# Recognizing a mixed surface on an isochorismatase-like protein

A surface that mixes aromatic rings with charged side chains poses a double problem: a binder must cover the nonpolar parts without leaving polar groups cut off from water and unpaired. Here a 71-residue helical minibinder faced such a site on an isochorismatase-like domain-containing protein from an unclassified Frondihabitans.

Target sequence: MANMSEIISSGAALVVVDMQVGTLANARSQPADRLIVEVGRAINDFREAGRPVVFAISTGTPPGITQYGSQGRTWPSTDTELVDGIQAQEDELIIHRAAWSAFANTELHEHLTAAAVNQVVIVGIATTFGVESTARSAADLGYDVVVLDEAVSDPDPAGHDRTLTRVIPALGRVLSLGG

Starting binder: MTRDDLYGLHPQFPRLTGLFLDGVEEVEDPEYREAAQAVLDAIDNGAPADEVVALMEAADAELTRVAEEAQ

All interfaces and changes in binding were computed, not measured.

## The aromatic patch at target Trp100 and Phe129

The first candidate carried P11M, replacing a proline in binder helix 1 that rested against target Trp100 and Phe129. The substitution was worth a look because it did not move predicted binding. Methionine also reached target Ala126 and Pro155, yet the wider coverage brought no evident benefit, and proline stayed.

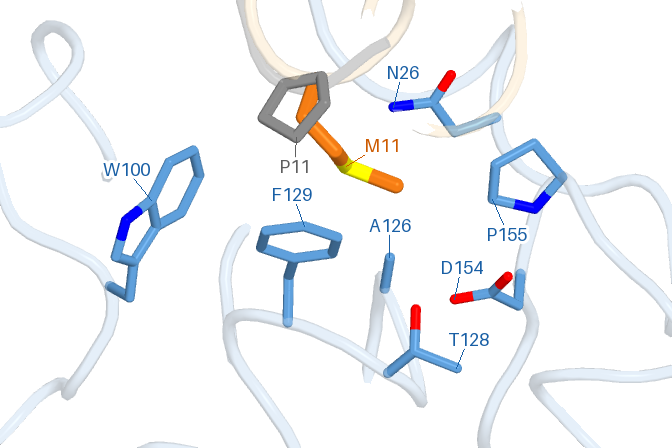
P11M beside target Trp100, Ala126, Phe129 and Pro155, with the old side chain gray, the new one orange and target residues blue. These views use one predicted model apiece and draw its polar contacts as dashes; the discussion ignores those that don't recur across predictions.

P11D put a carboxylate in place of the same ring-facing proline. In this variant, modelled recognition was poorer than in the best design so far. Aspartate touched both rings and hydrogen-bonded to target Trp100, while binder Gln12 lost contact with target Gln71. The bond probably could not repay the cost of stripping water from a charge.

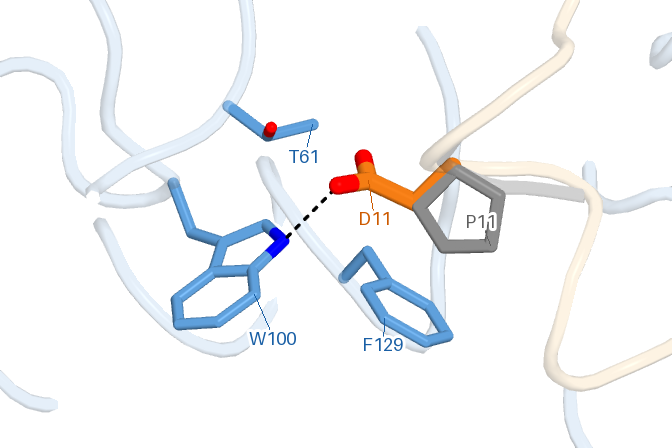
P11D beside target Thr61, Trp100 and Phe129.

## The target's Gly22–Arg28 stretch and Tyr68 loop

G18L enlarged a glycine in binder helix 2 that only grazed target Ala25 and Arg28. Per the model, binding moved neither up nor down. Leucine settled against Ala25, perhaps too small a contact to matter, and was not kept.

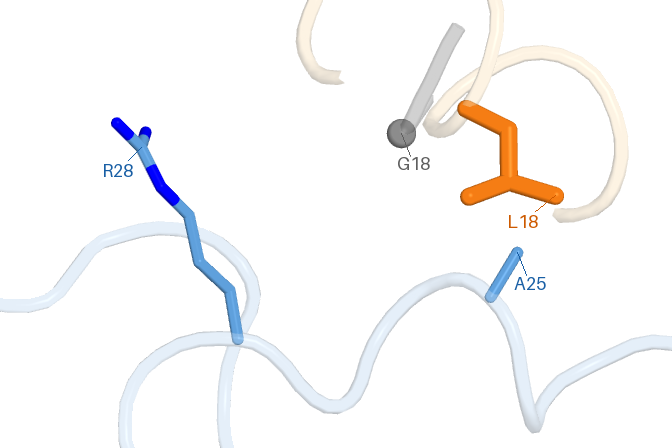
G18L beside target Ala25 and Arg28.

The next candidate combined L9F and V53I. Binder Leu9 had leaned on target Tyr68, while Val53, in helix 4, had brushed target Tyr68 and Arg73. Predicted affinity went down. Phe9 lay against target Asn26, Phe129 and Pro155 instead of Tyr68, and Ile53 met target Gly69. Binder Tyr7 lost target Pro155, and binder His10 traded target Phe129 for Tyr68. The larger ring may have displaced its neighbours, although neither substitution was tested alone.

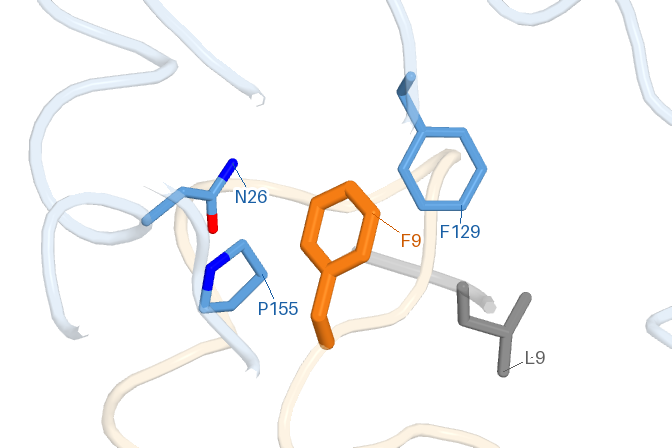
L9F near target Asn26, Phe129 and Pro155, with the old binder laid onto the new pose.

R15A shortened an arginine in binder helix 2 that touched target Gly22 and formed a salt bridge with target Asp79. The predicted consequence was weakened binding. Ala15 made a backbone hydrogen bond to Gly22 but could not reach Asp79, suggesting that the long, charged side chain had been useful.

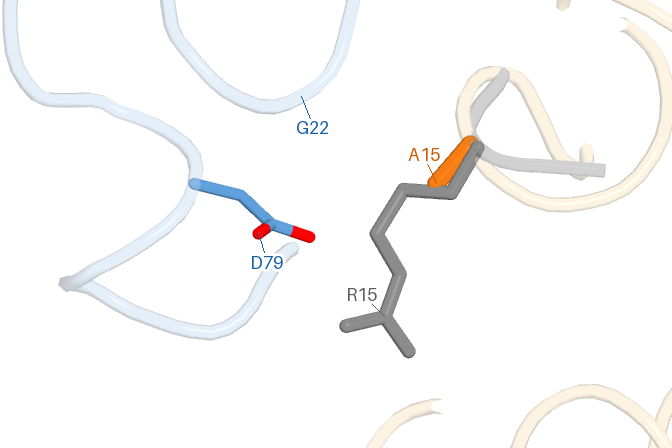
R15A beside target Gly22 and Asp79.

## Around target Asn26 and Pro155

H10F and T17N came together. Binder His10 had contacted target Phe129 and Pro155, while Thr17, in helix 2, scarcely reached target Asn26. The pair, it should be noted, left computed affinity as it was. Phe10 kept only Pro155, which binder Tyr7 lost, and Asn17 hydrogen-bonded to Asn26. Gains and losses may have cancelled, and the starting design remained the best so far.

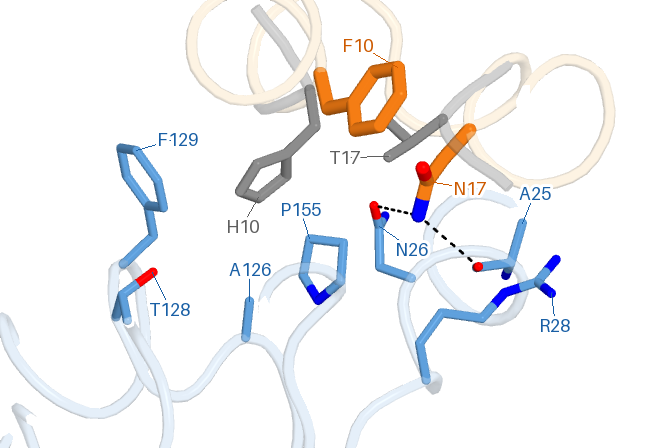
H10F and T17N near target Ala25, Asn26, Phe129 and Pro155.

Another candidate replaced the same histidine and threonine through H10F and T17A. It merited attention because it improved predicted binding, becoming the best design so far. Phe10 again lay on target Pro155, Ala17 fitted against target Asn26, and binder Leu21 gained contact with Pro155. Since both pairs contained Phe10, their difference lay at position 17. Alanine is small and favors helices more than asparagine does, which may have seated helix 2 better.

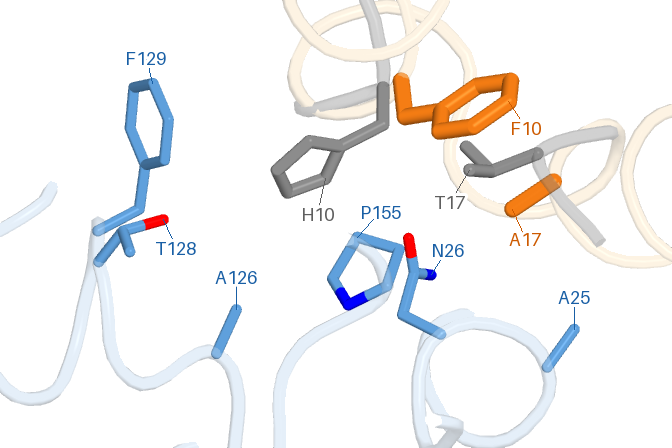
H10F and T17A near target Ala25, Asn26, Phe129 and Pro155.

P11M was then made in this background, where binder Pro11 still touched target Trp100 and Phe129. Per the model, binding moved upward, and the substitution was carried forward. Methionine again added target Ala126 and Pro155. This time binder Pro14 and Ala17 also gained contacts with target Gly22 and Ala25, respectively, although Pro14 lost a backbone hydrogen bond to target Asn26. Methionine's value apparently depended on the residues at binder positions 10 and 17.

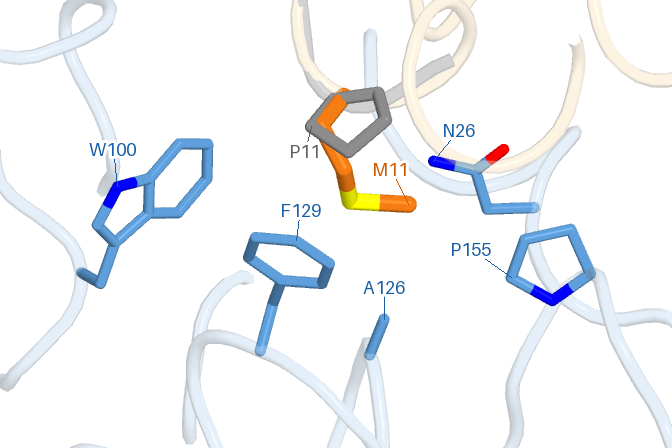
P11M beside target Asn26, Trp100, Ala126, Phe129 and Pro155.

## The target's Tyr68–Arg73 loop and the binder's periphery

Q12E and A17I replaced a binder glutamine hydrogen-bonded to target Arg73 and the alanine nestled against target Ala25 and Asn26. Predicted affinity fell sharply. Glu12 formed a salt bridge with Arg73 and a hydrogen bond with target Ser70, while Ile17 exchanged Asn26 for target Pro155. Binder Phe10 lost Pro155, and binder Asp5 was left holding target Tyr68 only through a backbone hydrogen bond. Crowding by isoleucine or partial burial of glutamate could each have outweighed the new charge pair.

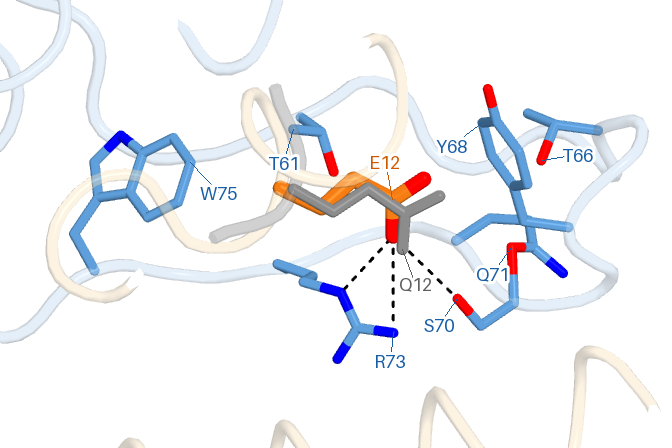
Q12E near target Tyr68, Ser70, Gln71 and Arg73.

L19V trimmed a leucine in binder helix 2 that had no lasting contact with the target. In this variant, modelled recognition was improved over the best design so far, and valine was retained. It made no lasting contact either, and binder Gln12 ceased to pack against target Arg73 while keeping its hydrogen bond. The contacts did not explain the gain.

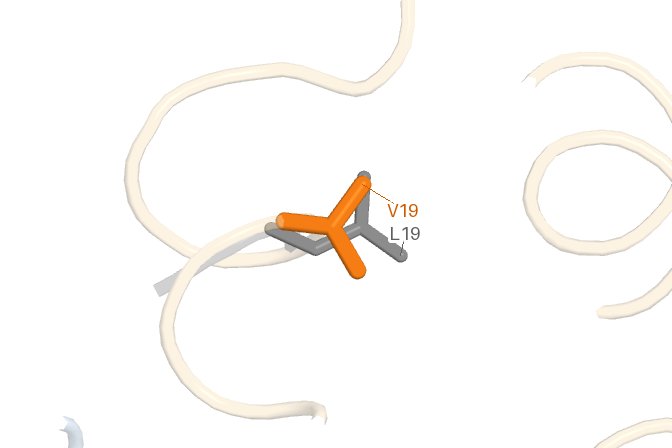
L19V, with no target residue near enough to be drawn.

F10H and V53M altered the binder phenylalanine on target Pro155 and the valine that by now rested on target Tyr68. The computed consequence was weakened binding. His10 only skimmed target Asn26 and Pro155, whereas Met53 kept Tyr68 and binder Ala49 joined it there. Looser packing at position 10 was a plausible cause, though methionine could have contributed.

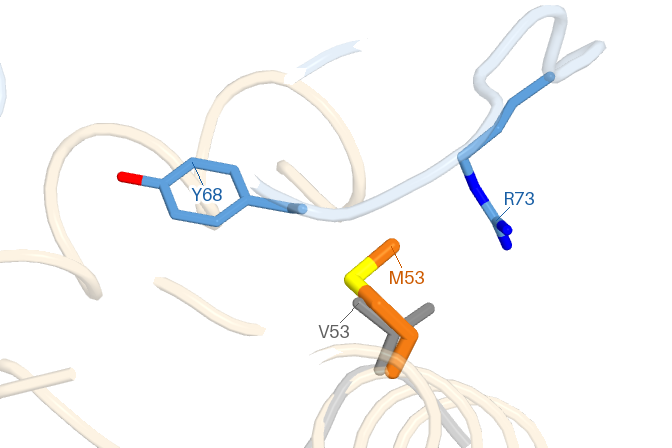
V53M beside target Tyr68 and Arg73.

A67L enlarged an alanine in binder helix 4 that did not engage the target. For this candidate, predicted affinity was left as it was. Leucine likewise found no partner and was not kept. Elsewhere, binder Gln12 gained a hydrogen bond to target Thr66, and binder Pro14 lost target Gly22.

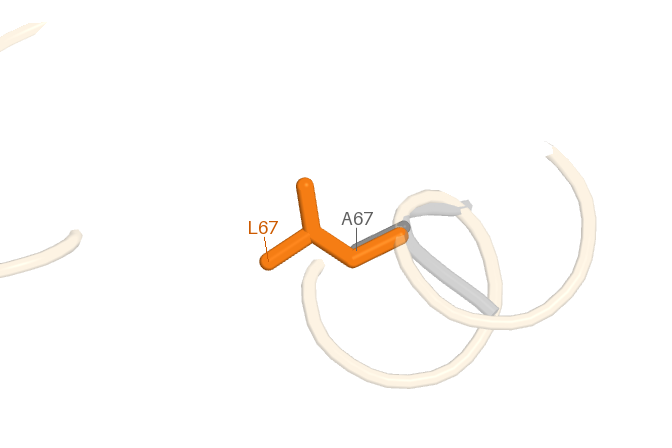
A67L, with no target residue close enough to appear.

A61E placed a charge at another helix 4 alanine lacking a steady target contact. It was instructive in that it did not move expected binding. Glutamate also stayed clear of the target, presumably in water, and alanine was retained.

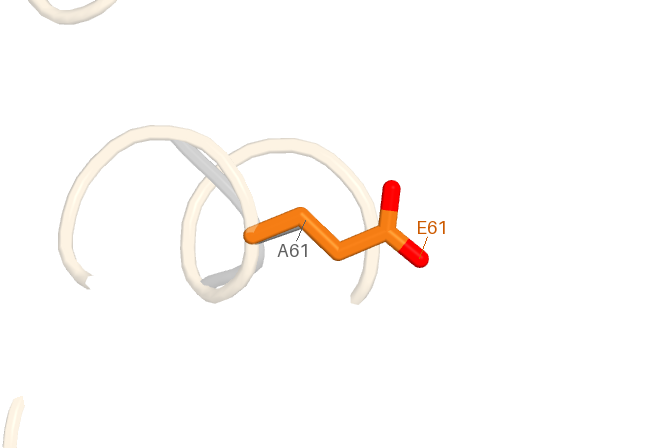
A61E, with no target residue within drawing range.

## The aromatic patch and its charged neighbours

M11I and R15M changed the binder methionine spanning target Trp100, Ala126, Phe129 and Pro155, and the arginine paired with target Asp79. In this variant, predicted recognition was far poorer than in the best design so far. The shorter, branched Ile11 reached only the two aromatic rings, and binder Leu21 lost Pro155. Met15 still touched target Gly22 and Asp79 and made a backbone hydrogen bond to Gly22, but could form no salt bridge. Lost reach and lost charge may both have mattered.

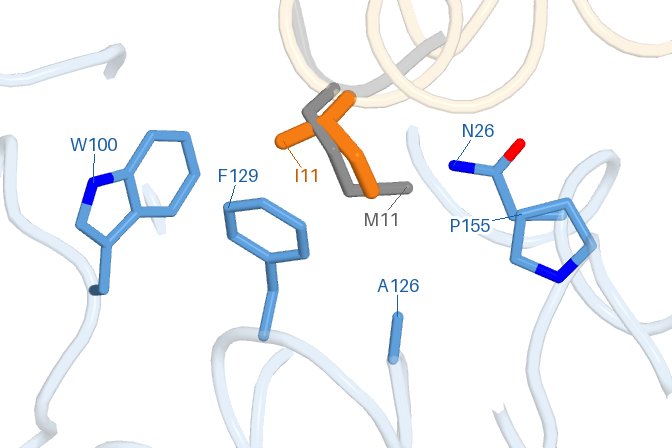
M11I beside target Trp100, Ala126, Phe129 and Pro155.

F10I and Q12A replaced the binder ring on target Pro155 and the amide bonded to target Arg73. Per the model, binding moved downward. Ile10 kept Pro155, but Ala12 hardly reached the target, and binder Ala49 replaced Val53 against target Tyr68. The missing hydrogen bond or the loss of a flat ring against proline could have accounted for the decline.

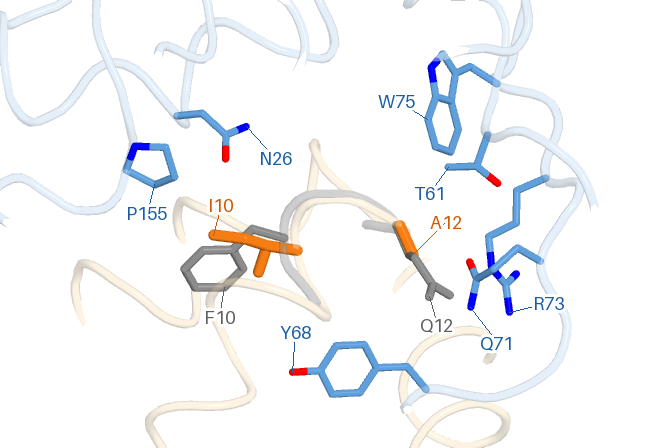
F10I and Q12A near target Asn26, Gln71, Arg73 and Pro155.

## The whole interface

The best design overall carried H10F, P11M, T17A and L19V. It was predicted to bind far better than the starting design, and its interface was modelled with confidence.

Final binder: MTRDDLYGLFMQFPRLAGVFLDGVEEVEDPEYREAAQAVLDAIDNGAPADEVVALMEAADAELTRVAEEAQ

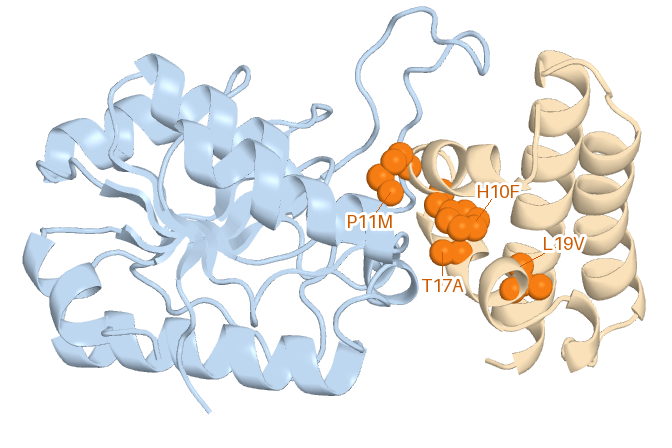
The final complex, with the target pale blue, the binder pale orange and the side chains changed by H10F, P11M, T17A and L19V as orange spheres.

The predictions favored a nonpolar centre with polar partners around it. At binder position 11, a long, flexible methionine covered target Trp100, Ala126, Phe129 and Pro155. It helped once Phe10 lay on Pro155 and a small Ala17 sat against target Asn26. Valine was preferred at position 19 without any steady target contact.

Around that centre, the predictions favored a positive Arg15 opposite target Asp79 and, less certainly, a neutral Gln12 bonded to target Arg73. Binder Met1, Asp5, Leu9 and Val53 surrounded target Tyr68. Binder Asp22 and Glu57, never varied, formed salt bridges with target Arg28 and Arg73, respectively.

The clearest things to avoid, by these predictions, were aspartate at position 11 and loss of arginine at 15. Paired substitutions also cast doubt on extra bulk at 9, 17 or 53, on isoleucine at 11, and on replacing Phe10 or Gln12, even where a new hydrogen bond or salt bridge appeared.